Engineer: The target is a RidA family protein from Actinomycetes. The site spans helices and neighbouring loops, and the binder is an antibody Fv, numbered sequentially along each chain.

Target: MPRRSIEIPGLHHGKAPIPQAALVGPLLTSSGINGLDPDSGTVPSSVDEQIALIFANIGRIMDAAGGTTADIAKCTFFVRDRSARSAIDPHWVEMFPDESSRPARHTLEYALAHPLLAQCELIAYLDKR

Starting design: VH: QVQLVQSGAEVKKPGASVKVSCKAFGYVPSIKLLHWVRQAPGQGLEWVGWINIFASETRYAQKFQGRVTMTRDTSISTAYMELSRLRSDDTAVYYCARFALTKLLPDNSWGQGTMVTVSS VL: DIQMTQSPSSVSASVGDRVTIACQASQYIDDNLNWYQQRPGKAPQLLIYKASYLQSGVPSRFSGSGSGTDFTLTINSLQPEDFATYYCQQGRRARYTFGGGTKLEIK

Analyst: All structures and binding outcomes here are computed predictions, not measurements. Initially, heavy Arg98 pairs with target Glu94, heavy Arg59 pairs with target Asp98, and heavy Leu33 and Trp50 rest against target Pro97.

Engineer: The first candidate is heavy Asn108Asp, at a position without steady target contact. How does it fare?

Analyst: Predicted binding is reduced, and the antibody has no reliable placement. The contacts do not explain why.

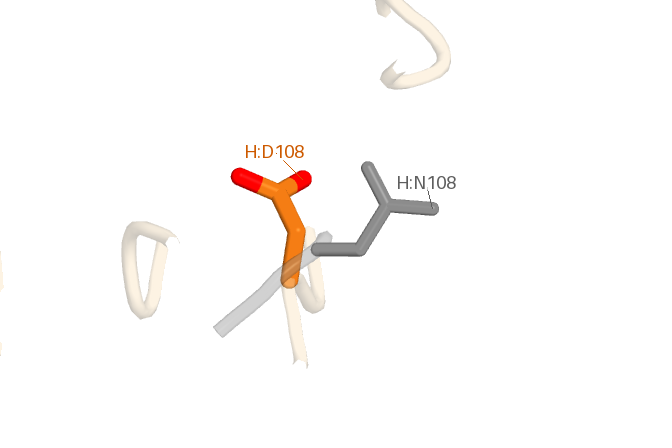
Heavy Asn108Asp, old side chain gray and new orange, with no target residue (blue in other close-ups) near enough to draw. The close-ups each come from a single predicted structure, whose polar contacts are dashed; the discussion ignores those that don't recur across predictions.

Engineer: What about heavy Ile31Pro, Lys32Leu and Thr102Pro? Ile31 grazes target Glu94, Lys32 lies against it, and Thr102 meets target Pro90 and Val93.

Analyst: They come out far behind in the prediction, with no dependable pose. The prolines may distort the loops, but no substitution is isolated.

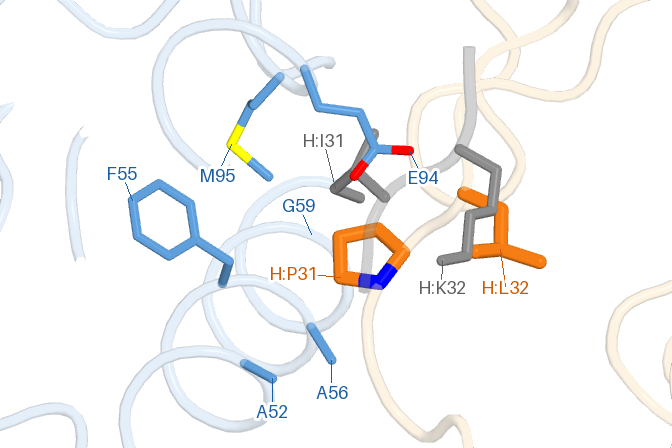
Heavy Lys32Leu and Ile31Pro near target Phe55, Glu94 and Met95.

Engineer: And heavy Ala55Leu? The alanine just brushes target Thr68 and Thr69.

Analyst: It is computed to be strongly unfavorable. No clear pose emerges, perhaps because leucine needs more room.

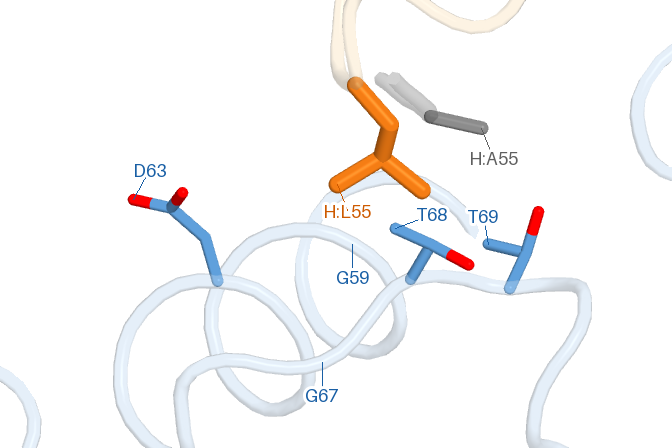
Heavy Ala55Leu beside target Gly59, Thr68 and Thr69.

Engineer: What does heavy Thr102Tyr do where threonine meets target Pro90 and Val93?

Analyst: Predicted binding is essentially unchanged, so the starting design stays. Tyrosine keeps both contacts, suggesting room for a ring, and light Arg92 gains a salt bridge to target Glu99.

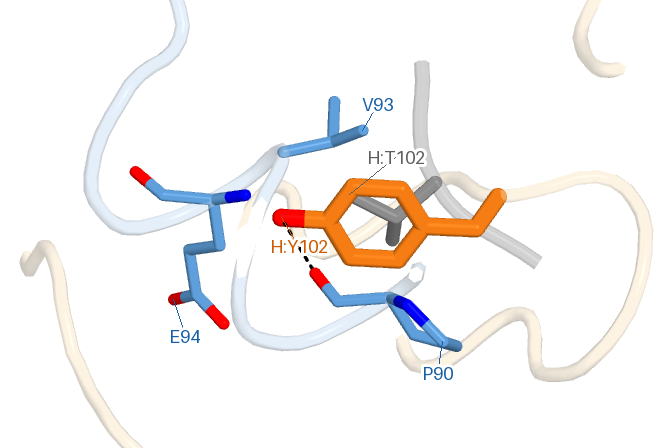
Heavy Thr102Tyr with target Pro90, Val93 and Glu94.

Engineer: How about heavy Asp107Ser with light Ala94Gly? The aspartate has no steady target partner, while the alanine touches target Pro97 and Asp98.

Analyst: Predicted binding is improved, making this the best design so far. Light Gly94 forms a backbone-to-backbone hydrogen bond with target Pro97. Heavy Pro29 reaches target Leu53, though heavy Arg59 loses its salt bridge. Glycine may let the backbone approach, and removing a negative charge may suit this acidic site; either could be responsible.

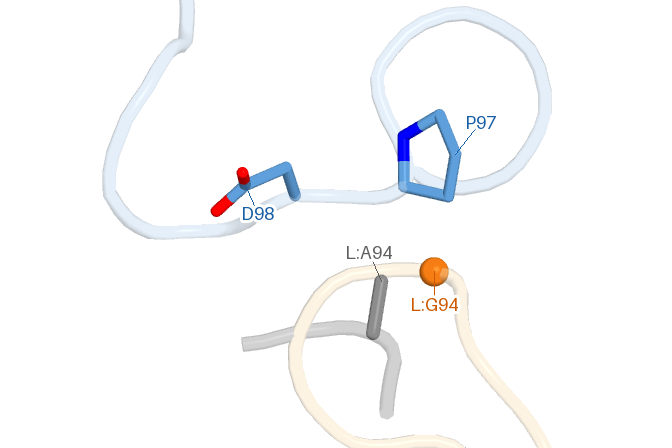
Light Ala94Gly beside target Pro97 and Asp98.

Engineer: On that background, what of heavy Ala55Tyr with light Arg93Tyr and Tyr96Leu? The alanine touches target Gly59, the arginine forms a salt bridge with target Asp98 and hydrogen bonds with Glu99 and Ser100, and light Tyr96 grazes target Pro97.

Analyst: Predicted binding is sharply reduced, with no settled pose. Crowding at heavy 55 and loss of the arginine's charge pairing are both plausible causes.

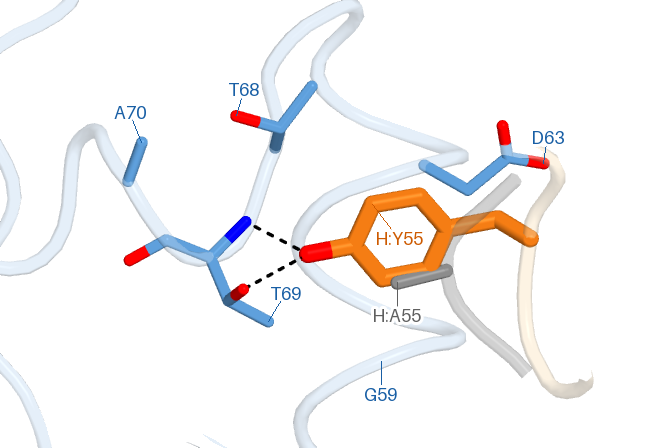
Heavy Ala55Tyr near target Gly59, Asp63 and Thr69.

Engineer: And heavy Pro29Ala with Arg59Ser? The proline sits against target Ala52 and Leu53, and the arginine now only skims target Asp98.

Analyst: The prediction is about level, and neither is kept. Alanine lightly touches target Ala52 and Ala56, while serine has no steady partner. Neither original side chain seems essential.

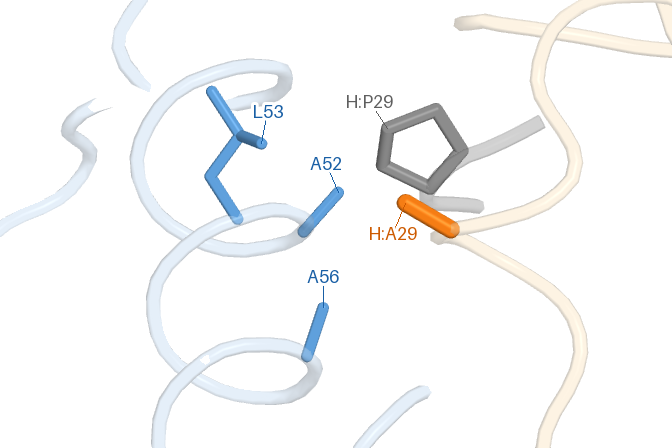
Heavy Pro29Ala with target Ala52, Leu53 and Ala56.

Engineer: Next come heavy Ile31Tyr, Leu33Ile and Phe54Asp. The isoleucine grazes target Glu94. The leucine bonds to that glutamate through its backbone and touches target Pro97, and the phenylalanine covers target Ala56 and Arg60.

Analyst: This candidate falls far behind in the prediction and cannot be placed reliably. Replacing a ring with a small charged group may cost helix packing, though the other substitutions could contribute.

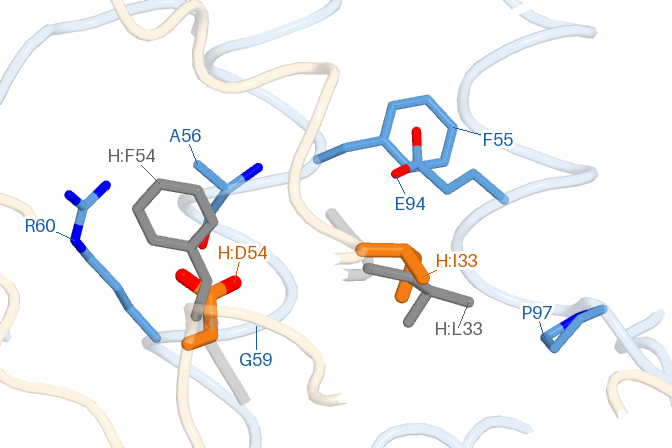
Heavy Phe54Asp and Leu33Ile, overlaid on the earlier pose, near target Ala56, Arg60, Glu94 and Pro97.

Engineer: What about heavy Tyr27Asp and Phe54Tyr with light Arg92Gln? Heavy Tyr27 contacts target Glu49 and Ala52, hydrogen bonding to the glutamate's backbone. The phenylalanine covers target Ala56 and Arg60, and the arginine pairs with target Glu99.

Analyst: Together they are computed to be very unfavorable. No trustworthy pose results, and with separate patches altered, the cause is ambiguous.

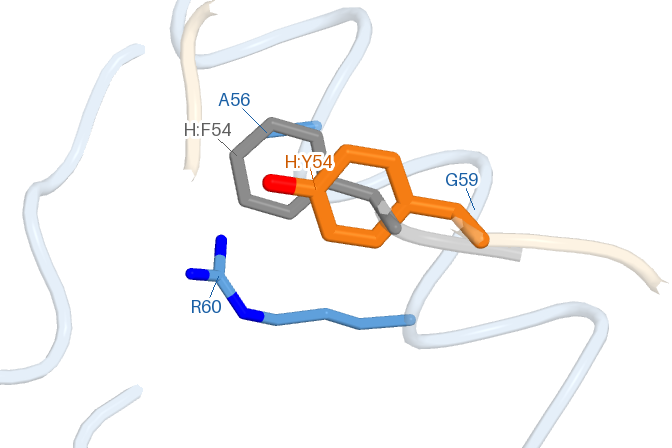
Heavy Phe54Tyr beside target Ala56, Gly59 and Arg60.

Engineer: And heavy Tyr27Asp alone, replacing that ring against target Glu49 and Ala52?

Analyst: Predicted binding is greatly reduced, again without a clear pose, so this substitution could account for the previous result. Aspartate probably sacrifices the packing and hydrogen bond while bringing negative charge near target Glu49.

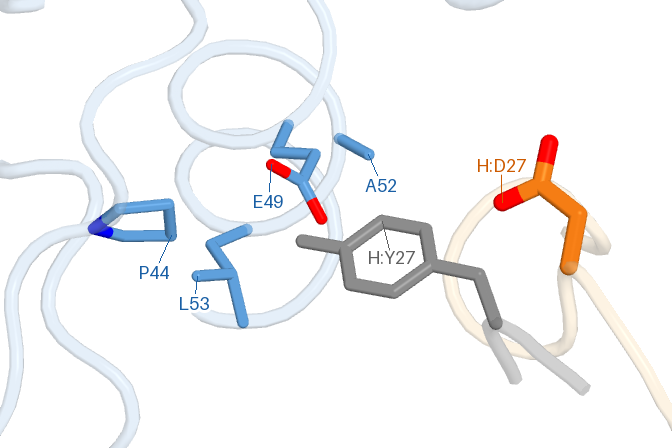
Heavy Tyr27Asp near target Glu49, Ala52 and Leu53.

Engineer: How do heavy Arg98Tyr and Leu105Phe fare? The arginine forms a salt bridge with target Glu94, and the leucine leans on target Pro90.

Analyst: The prediction puts them far behind, with placement uncertain. The lost charge or added aromatic bulk may be responsible.

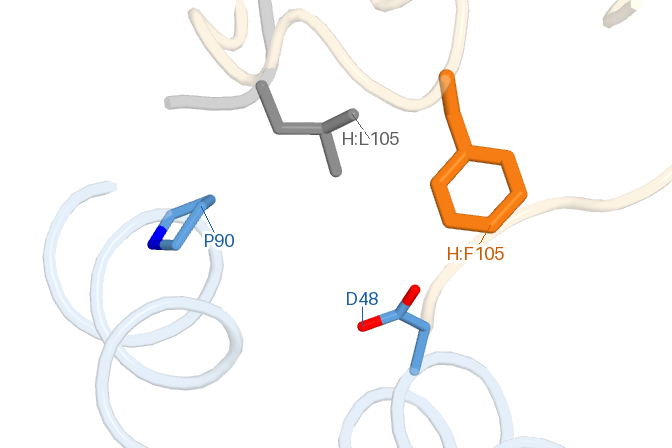
Heavy Leu105Phe, overlaid on the earlier pose, with target Asp48 and Pro90.

Engineer: What if that leucine on target Pro90 changes alone, as heavy Leu105Ile?

Analyst: It comes out ahead in the prediction and is carried forward. Isoleucine has no steady target contact, but heavy Ala100 now meets target Glu94, and heavy Leu104 meets target Glu49. Branching nearer the backbone may reshape the loop. Heavy Arg98 loses its salt bridge, so that pairing appears dispensable.

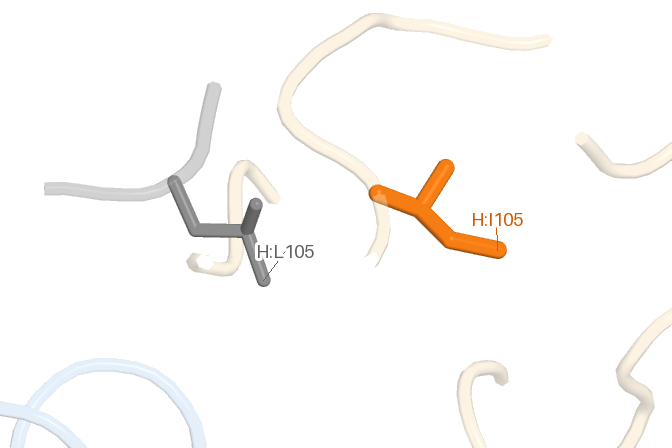
Heavy Leu105Ile, with the old binder overlaid on the new pose and no target residue near enough to draw.

Engineer: Then heavy Lys32Leu, Phe54Tyr and Ser56Gly? The lysine touches target Phe55 and hydrogen bonds with target Ala52, His91 and Glu94. The phenylalanine covers target Ala56, Gly59 and Arg60, and the serine bonds to target Asp63.

Analyst: Predicted binding is greatly improved, giving a new best design so far. Leucine nestles against target Glu94 and Met95, tyrosine keeps the ring's contacts, and glycine has no steady partner. Nonpolar packing and loop flexibility may outweigh the lost hydrogen bonds, but no single substitution earns the credit. Lys32Leu and Phe54Tyr both appeared in losing candidates, so a combination's result need not apply to each member.

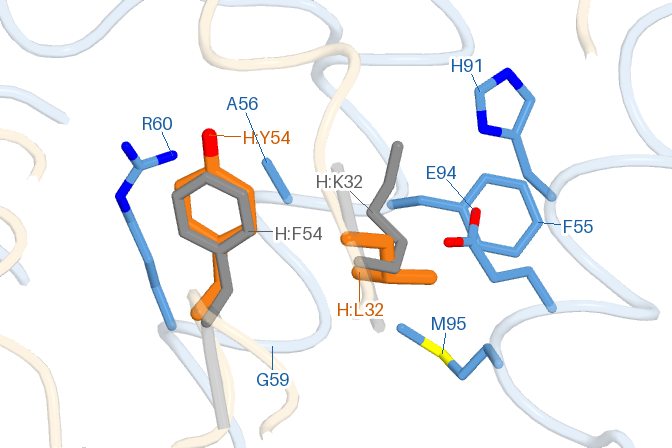
Heavy Lys32Leu and Phe54Tyr with target Ala56, Arg60, Glu94 and Met95.

Engineer: What about heavy Asn52Ile with Ala55Leu? The asparagine skims target Thr69 and Met95, and the alanine rests on target Gly59.

Analyst: The pair is computed to be strongly unfavorable. The pose shifts: isoleucine meets target Pro97, leucine only grazes target Thr69, and heavy Tyr27 loses its packing against target Glu49. This again suggests little room at heavy 55.

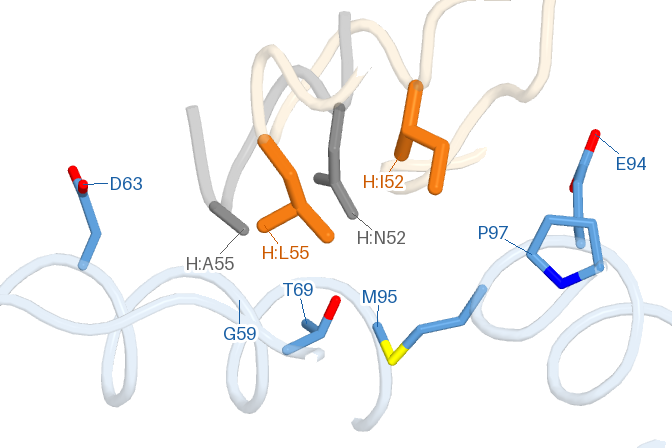
Heavy Ala55Leu and Asn52Ile near target Gly59, Thr69, Met95 and Pro97.

Engineer: And heavy Glu57Lys with light Arg93His? The glutamate touches target Thr68 and hydrogen bonds to the side chain and backbone of target Thr69. The arginine pairs with target Asp98.

Analyst: Predicted binding is much reduced, leaving no reliable pose. Lysine cannot accept hydrogen bonds as glutamate does, and histidine is shorter than arginine and mostly neutral, so either may matter.

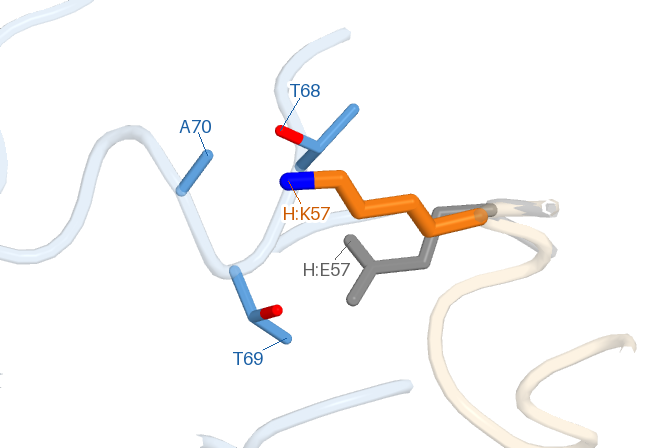
Heavy Glu57Lys, overlaid on the earlier pose, beside target Thr68, Thr69 and Ala70.

Engineer: How about heavy Asn52Lys and Gly56Ser with light Asp30Ser? The asparagine brushes target Thr69 and Met95; the others lack steady target contacts.

Analyst: Predicted binding is about unchanged, so they are not kept. Lysine hydrogen bonds to target Thr69 and the Met95 backbone. Heavy Ser56 bonds to target Asp63, which loses its salt bridge with heavy Arg72. Gains and losses may cancel.

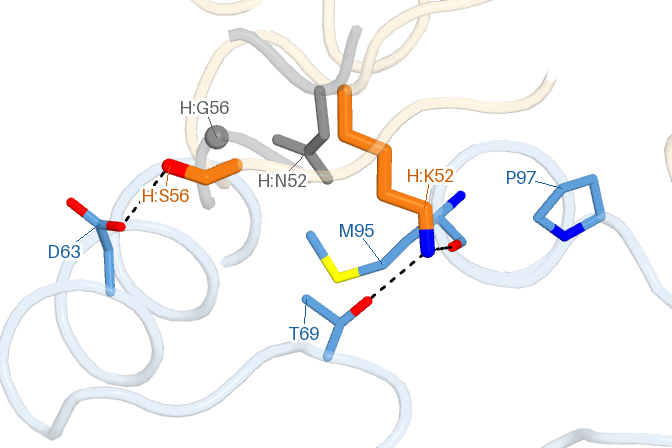
Heavy Asn52Lys and Gly56Ser with target Asp63, Thr69 and Met95.

Engineer: And heavy Tyr54Phe with Glu57Leu? The tyrosine covers target Ala56, Gly59 and Arg60, while the glutamate holds target Thr68 and Thr69.

Analyst: They come out far behind in the prediction, with no convincing placement. Phenylalanine served in earlier designs, so losing the glutamate's hydrogen bonds is the likelier cause, though it is not isolated.

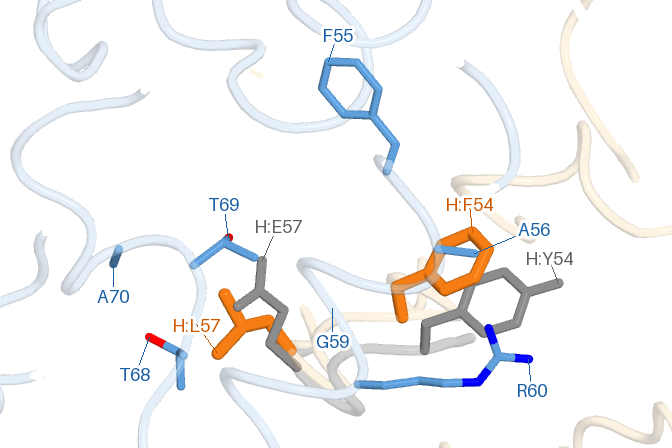
Heavy Tyr54Phe and Glu57Leu, overlaid on the earlier pose, near target Ala56, Arg60, Thr68 and Thr69.

Engineer: Which design is best overall?

Analyst: The one carrying heavy Lys32Leu, Phe54Tyr, Ser56Gly, Leu105Ile and Asp107Ser with light Ala94Gly. Its predicted binding is greatly improved over the start, and its interface is confidently modelled.

Final design: VH: QVQLVQSGAEVKKPGASVKVSCKAFGYVPSILLLHWVRQAPGQGLEWVGWINIYAGETRYAQKFQGRVTMTRDTSISTAYMELSRLRSDDTAVYYCARFALTKLIPSNSWGQGTMVTVSS VL: DIQMTQSPSSVSASVGDRVTIACQASQYIDDNLNWYQQRPGKAPQLLIYKASYLQSGVPSRFSGSGSGTDFTLTINSLQPEDFATYYCQQGRRGRYTFGGGTKLEIK

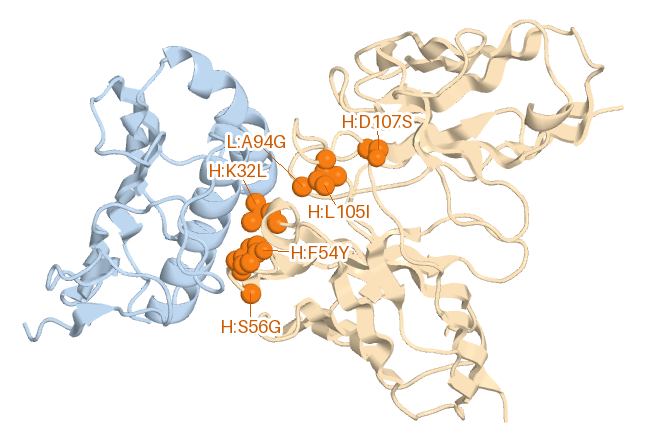
The final complex, target pale blue and binder pale orange, with side chains that differ from the start as orange spheres.

Engineer: What does this target want from a binder?

Analyst: Along the helices, the predictions favor tyrosine at heavy 27 against target Glu49, and an aromatic ring at heavy 54 over target Ala56, Gly59 and Arg60. Heavy Leu32, Leu33 and Ala100 supply nonpolar packing around target Glu94, with a backbone hydrogen bond from heavy 33.

At the target's loops, they favor a hydrogen bond acceptor like heavy Glu57 for Thr69, and positive charges at light 92 and 93 for Glu99 and Asp98, although that evidence comes from combined substitutions. Isoleucine at heavy 105 is favored, apparently indirectly, and glycines at heavy 56 and light 94 belong to favorable combinations.

The predictions argue against bulk at heavy 55 and aspartate at heavy 27 or 108. Less certainly, they disfavor aspartate at heavy 54 and new prolines in the contacting loops.